The target was a GRF-type domain-containing protein from Solanum, and the sequence used may represent just one domain of it. The binding site combined a long helical stretch, rich in hydrophobic side chains, with a short helix near the N-terminus and a neighboring patch of strands and loops.

Target sequence: MSNASLNRICNNENDPMLHLTMRCKHGDLMQLQTSWSEDNPARRFWSCPRFHENSCKFFRWRDLEEIDMQFKFVIPRLANRIKELEEALQFYKTKEKKMKFLEKKGDQALIRM

The starting design was a 93-residue minibinder: SKERIEEIEKLKAEIYALMKSGEDEETLQKIKDKALEVLDLMIEEFEDKPEVRKDAEFLKKVVEGKKANPQNYRYITILILLILKFYDLAIQL

All structures and outcomes here were computed, so they describe the predicted quality of an interface and were never checked by experiment.

The binder met the target mainly through its third and fourth helices. Helix 3 lay against target V74, L78 and R81. Helix 4 ran from target A42 and F71, past I9 and C10, and out along I82, L85 and L89. Each design was made from the baseline, meaning the best design up to that point, and compared with it.

The first design carried I78F in helix 4, where the isoleucine had rested against target C10 and A42. The modelled interface deteriorated, and the swap was dropped. The phenylalanine kept both neighbors and also reached target L6, T34, W36 and I75, but binder R74 lost its packing against target D63, and binder L82 lost target I9. The ring probably gained its contacts by crowding the recess and disturbing the fit nearby.

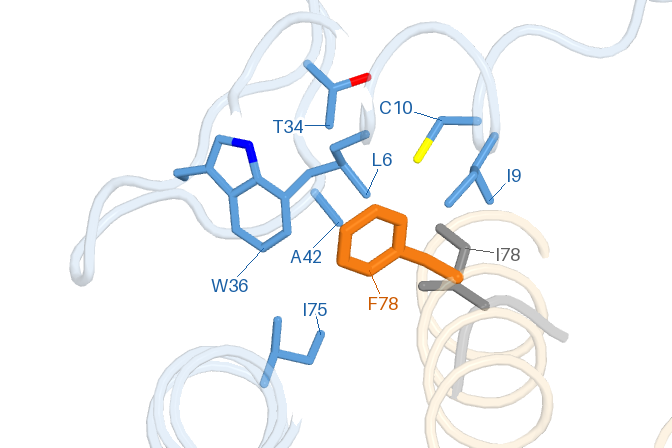
I78F beside target C10, W36 and A42, with the old side chain in gray, the new one in orange and target residues in blue. These views use one predicted model apiece and draw its polar contacts as dashes; a bond that most other predictions lack is treated as absent in the text.

The next design combined Y75F, L82Q and K85N, all in helix 4. The tyrosine had touched target A42, I67 and F71, the leucine target I9, L78 and I82, and the lysine target I82. The predicted effect was negative, so the baseline stayed. Binder F75 kept the tyrosine's partners, and N85 added target M1. Binder Q82 hydrogen-bonded to the backbone of target I75 while sitting among target L6, L78 and I82. An amide in such greasy surroundings was a plausible cost, though the swaps were not separated.

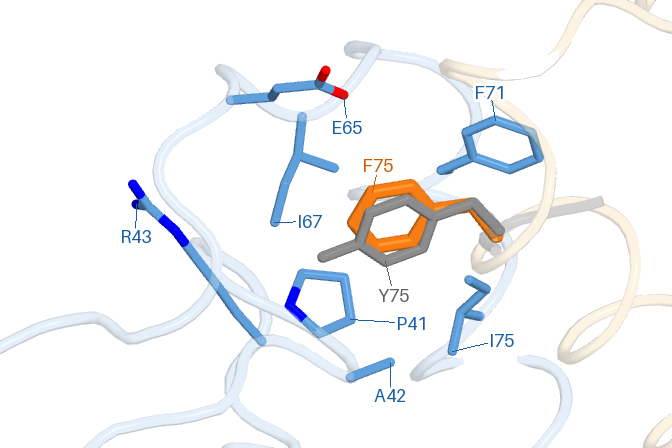
Y75F with target A42, I67 and F71 around it.

K66S, Y75K and L81Y came together. Binder K66, in the loop before helix 4, had formed a salt bridge with target D68, hydrogen-bonded to Q70 and leaned on F71. Binder Y75 lay on target A42, I67 and F71, and binder L81 on target I9. The modelled interface was essentially unchanged, and none was kept. The serine made no lasting contact, the new lysine paired with target E66 and D68 while touching F71, and the new tyrosine stayed on target I9. Charge pairs gained at one position may have offset those lost at another.

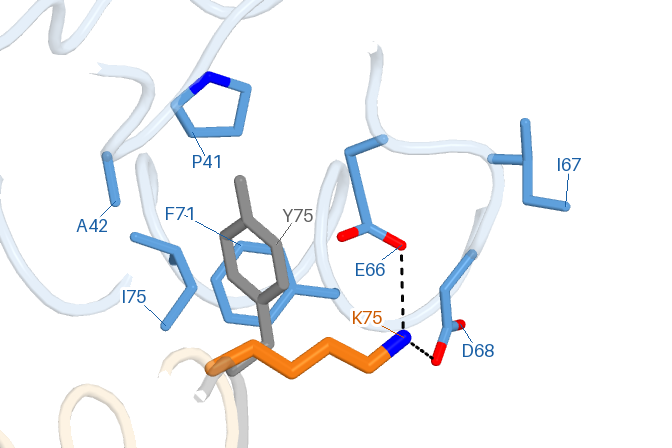
Y75K near target E66, D68 and F71.

Q92I changed the end of helix 4, where the glutamine touched target L89. The predicted effect was neutral, leaving the baseline in place. Isoleucine met the same leucine, so a more hydrophobic side chain apparently added little at this edge.

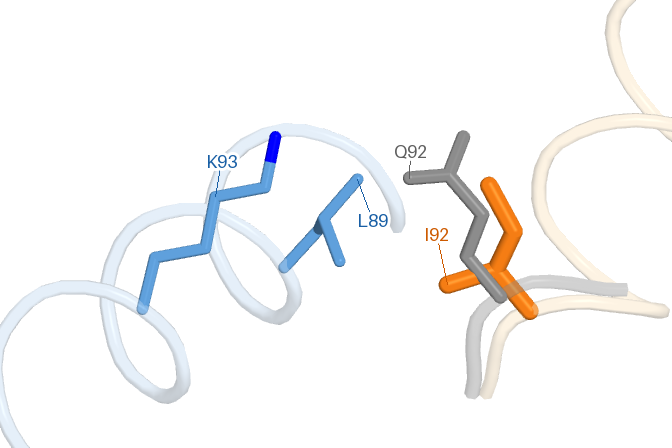
Q92I alongside target L89 and K93.

Q92V put a smaller branched residue in place of that same glutamine on target L89. This too made no appreciable difference to the modelled interface and was set aside. Valine preserved the contact, which suggested that the position was undemanding about both size and polarity.

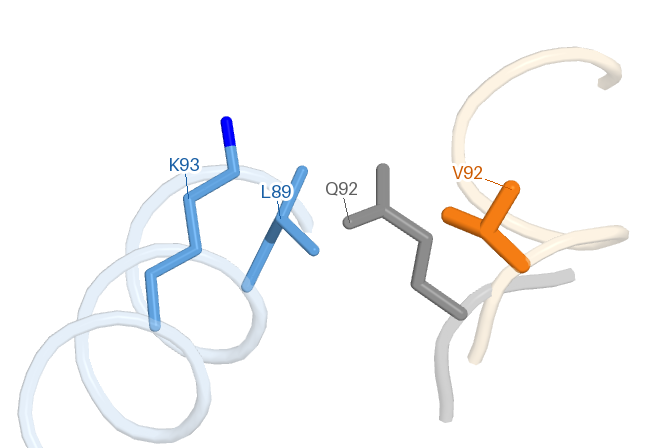
Q92V alongside target L89 and K93.

L93Y altered the binder's C-terminal residue, which had lain against target A88, L89 and Y92. It was predicted neither to stabilize nor to destabilize the complex, and the leucine stayed. The tyrosine touched target L85 instead. That the tail could change partners so cheaply suggested it carried little of the interface.

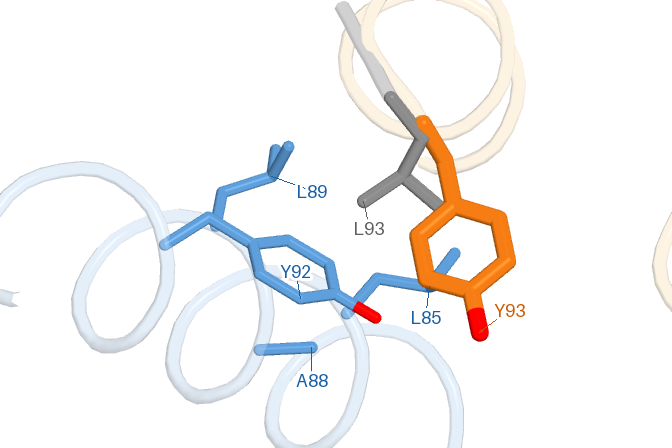
L93Y among target L85, A88, L89 and Y92.

Another design joined D55E and F58M in helix 3 with L81Y in helix 4. The aspartate had made a salt bridge with target R81, the phenylalanine had covered target V74, and the leucine target I9. The modelled interface came out about level, and the baseline held. The glutamate paired with target R77 instead, while the methionine and tyrosine kept the old partners. Elsewhere, the backbone of binder K20 hydrogen-bonded to target N14, binder I78 reached target I75, and binder L82 traded target I9 for M1. This looked like an exchange of roughly equivalent contacts.

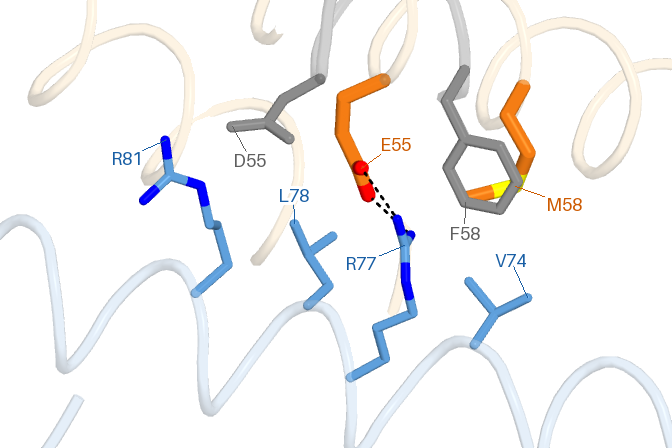
D55E and F58M facing target V74, R77, L78 and R81.

I78R, L82R and F86L changed successive turns of helix 4. The isoleucine had contacted target C10 and A42, the leucine target I9, L78 and I82, and the phenylalanine target R81 and L85. Together they were predicted to destabilize the complex severely and were discarded. The binder could no longer be placed reliably, so there were no new contacts to read. Burying long, charged arginines in a hydrophobic surface was the likely trouble, although no single swap could be blamed.

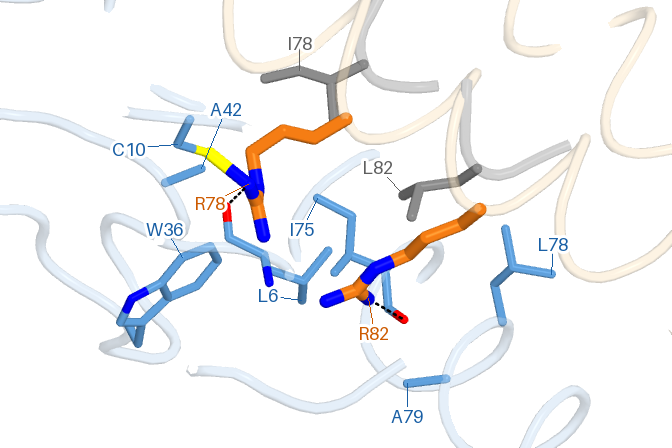
L82R and I78R with target C10, W36, A42, I75 and L78.

E51K reversed a charge in helix 3, at a glutamate that only grazed target R81. The predicted effect was negligible, and the swap was not retained. The lysine was just as marginal a neighbor of the arginine, probably too peripheral for its charge to matter.

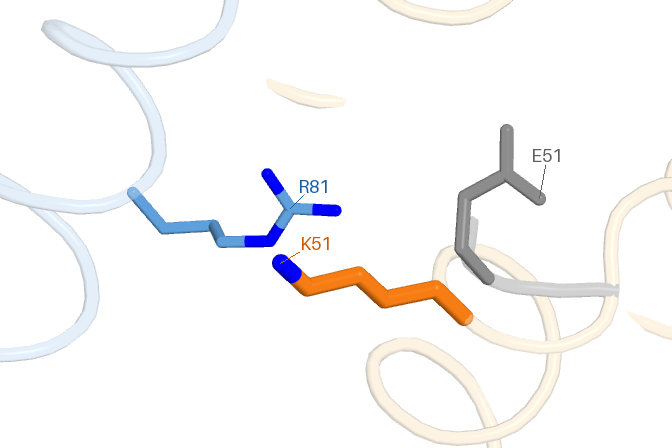
E51K near target R81.

L59F enlarged a helix 3 leucine that sat against target L78. The modelled interface neither improved nor deteriorated, so leucine remained. The ring found the same partner and no others, and its extra bulk seemed to be accommodated without being used.

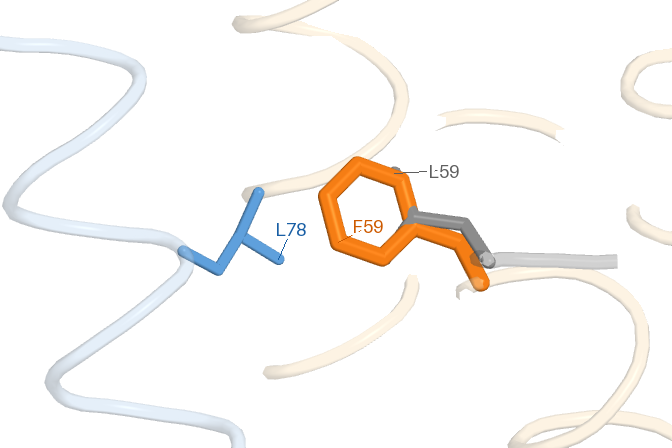
L59F next to target L78.

K66F replaced the loop lysine that paired with target D68, hydrogen-bonded to Q70 and touched F71. The modelled interface improved, and this design became the baseline. The phenylalanine gave up the polar interactions and simply lay against target F71. Exposed salt bridges often contribute little because water competes for both charges, so covering an aromatic ring with another was plausibly the better trade. Serine, tried earlier in combination, had offered no such cover.

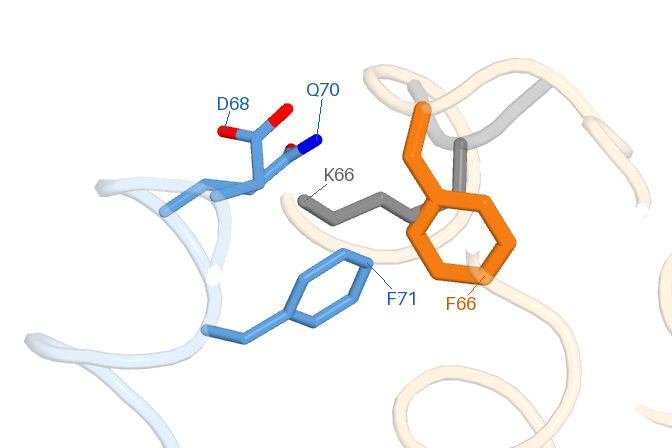
K66F with target D68, Q70 and F71.

On that baseline, Y75P removed a tyrosine near the start of helix 4 that now touched target I67, F71 and I75. There was little predicted effect, and the swap was not carried forward. Proline still met target I67 and F71. Binder R74 exchanged its hydrogen bond to the backbone of target C10 for one to T34, and binder I78 reached target W36. Proline is often tolerated in a helix's first turn, and the large ring appeared dispensable here.

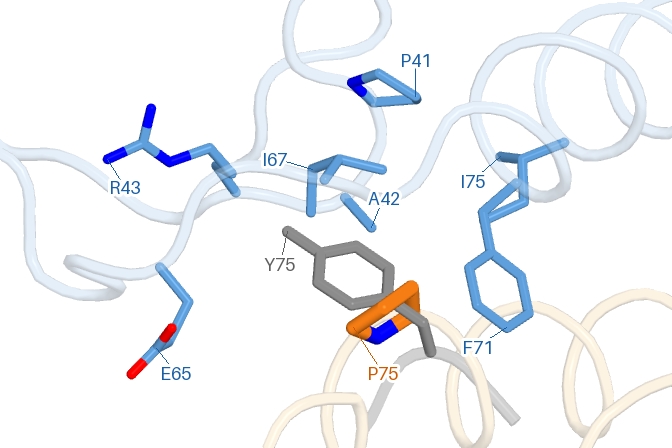
Y75P beside target I67, F71 and I75.

Y75V, L79V and F86Q were then made together in helix 4. The tyrosine had contacted target I67, F71 and I75, the leucine target F71, and the phenylalanine target R81 and L85. The combination was predicted to stabilize the complex, and all three entered the baseline. Binder V75 touched target F71, V79 moved to target I75, and Q86 kept target R81. Binder D55 and F58 also engaged target R77, and binder I83 reached target L78. Smaller side chains may have let both helices settle more closely, but the credit belonged to the set.

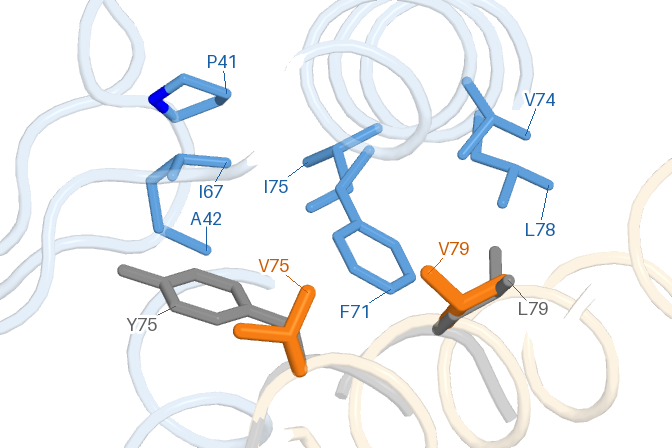
Y75V and L79V with target I67, F71, V74 and I75.

I78V trimmed a carbon from the isoleucine lying on target C10 and A42. The predicted effect was positive, making this the new baseline. Valine held both contacts and added target W36. Binder R74 gained a hydrogen bond to target N11 but lost its salt bridge to D63, and binder V75 reached target I67. Taken with the phenylalanine result, this suggested a shallow recess where a compact side chain let the helix seat better.

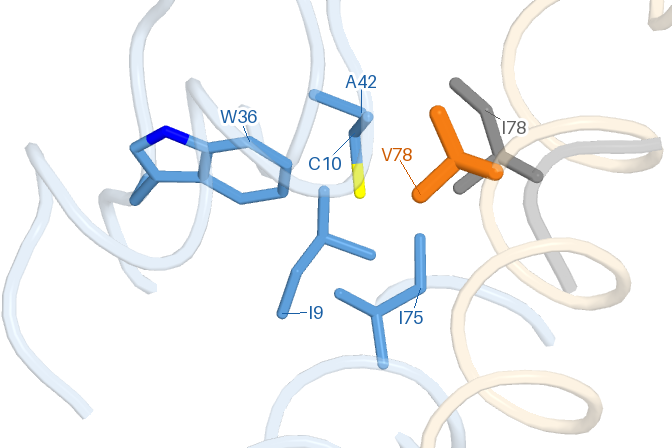
I78V among target C10, W36 and A42.

The next design carried Q71N in the loop, with L82Y and Q86L in helix 4. In the baseline, binder Q71 touched target E65, L82 nestled among target I9, C10, L78 and I82, and Q86 now lay on target L85. The modelled interface deteriorated sharply, and the set was rejected. The asparagine hardly reached target E65, while the new leucine kept target L85. The tyrosine held target L78 and I82 but traded I9 and C10 for W36, and binder R74 lost its bond to target N11. Losing the link between the target's short and long helices at binder position 82 seemed the likeliest cause, though it was not isolated.

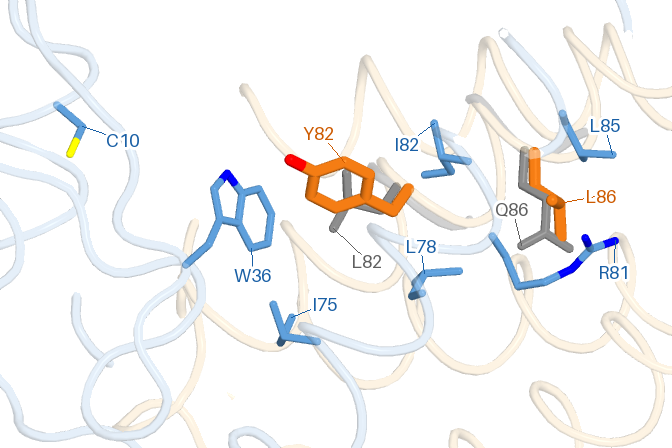
L82Y and Q86L with target C10, W36, L78, I82 and L85.

V78W put the largest side chain where valine had touched target C10, W36 and A42. The predicted effect was strongly negative, and valine stayed. No trustworthy arrangement of the complex emerged. Most likely the indole could not fit, in keeping with a steady decline at this position from valine through isoleucine to phenylalanine.

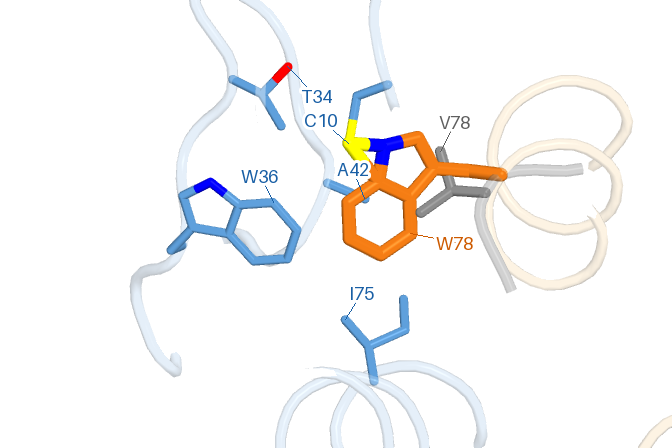
V78W with target C10, T34, W36 and A42.

Q86F restored the starting residue in place of the glutamine on target L85. The modelled interface was much the same, and the baseline kept glutamine. The ring touched target R81 as well as L85, while binder L93 lost target A88. This indifference hinted that the earlier triple swap had owed more to its valines than to F86Q.

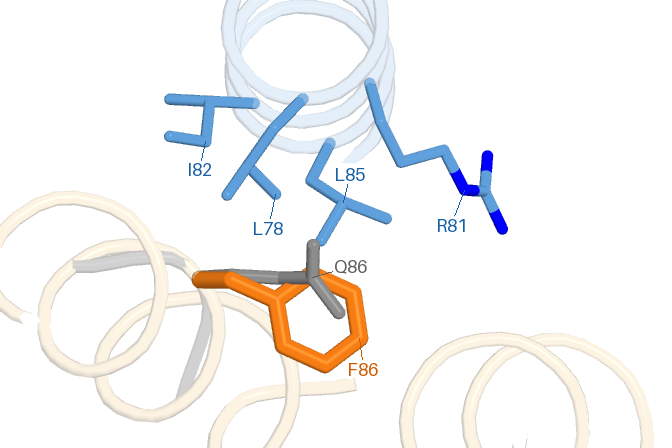
Q86F beside target R81, I82 and L85.

L81F changed a helix 4 leucine that by now rested on target C10. It was predicted to destabilize the complex greatly and was not kept. The phenylalanine touched target I9 and C10, while binder L82 lost target I9, binder R74 switched its hydrogen bond from target N11 to T34, and helix 3 contacts shifted. The ring may have displaced its neighbors, but the contacts did not fully explain so large a loss. Nor could size alone, since tyrosine had been tolerated here in combinations made on the starting design.

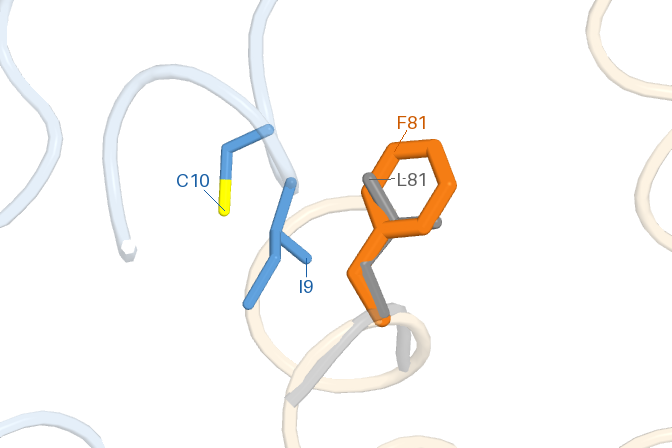
L81F next to target I9 and C10.

V52M and D55V in helix 3 were combined with L82P in helix 4. The valine had only brushed target R81 and L85, the aspartate had formed a salt bridge with target R81, and the leucine had filled the space among target I9, C10, L78 and I82. The modelled interface deteriorated badly, and the baseline stood. The binder had no dependable placement on the target. A proline in mid-helix probably distorted the backbone while removing a central contact, and the lost salt bridge may have added to the damage.

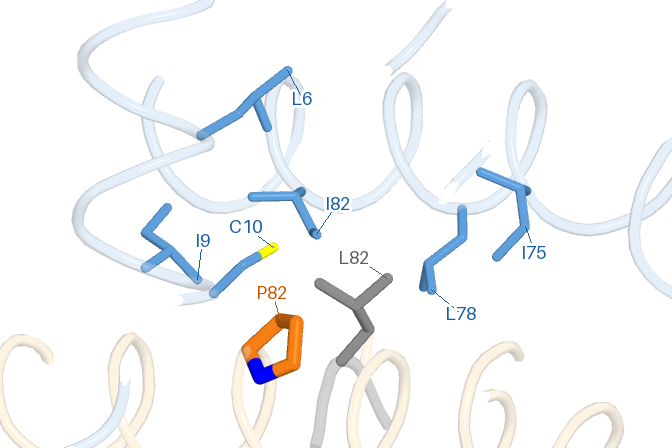
L82P among target I9, C10, L78 and I82.

The best design overall carried K66F, Y75V, I78V, L79V and F86Q. Its interface was modelled with confidence and was predicted to be far better than that of the start.

Its sequence was: SKERIEEIEKLKAEIYALMKSGEDEETLQKIKDKALEVLDLMIEEFEDKPEVRKDAEFLKKVVEGFKANPQNYRVITVVILLILKQYDLAIQL

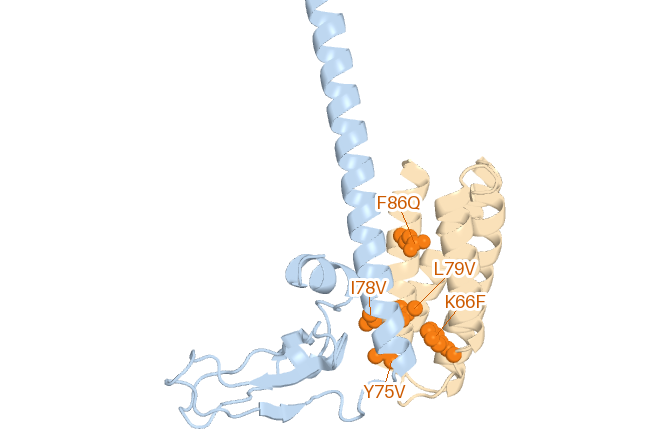
The whole final complex, with the target in pale blue, the binder in pale orange and the side chains that differ from the start as orange spheres.

Against this target, the predictions favored a helix with a compact hydrophobic face. Binder position 78 did best with valine against target C10, W36 and A42, and worse with aromatic rings. Leucine at binder position 82 spanned target I9, C10, L78 and I82, and every design that replaced it fared worse, although always with other swaps present. Valines at binder positions 75 and 79, over target I67, F71 and I75, were favored as part of a set, and phenylalanine at binder position 66 was favored on its own as a partner for target F71.

Around that core, the best model kept binder R74 hydrogen-bonded to target N11 and the backbone of C10 and A42, and binder D55 paired with target R81, though neither was tested alone. The swaps tried singly at binder positions 51, 59, 86, 92 and 93 made little predicted difference. The predictions argued against bulk at binder position 78, phenylalanine at 81 in the trimmed helix and, less directly, charged or polar residues or proline in the middle of the hydrophobic face.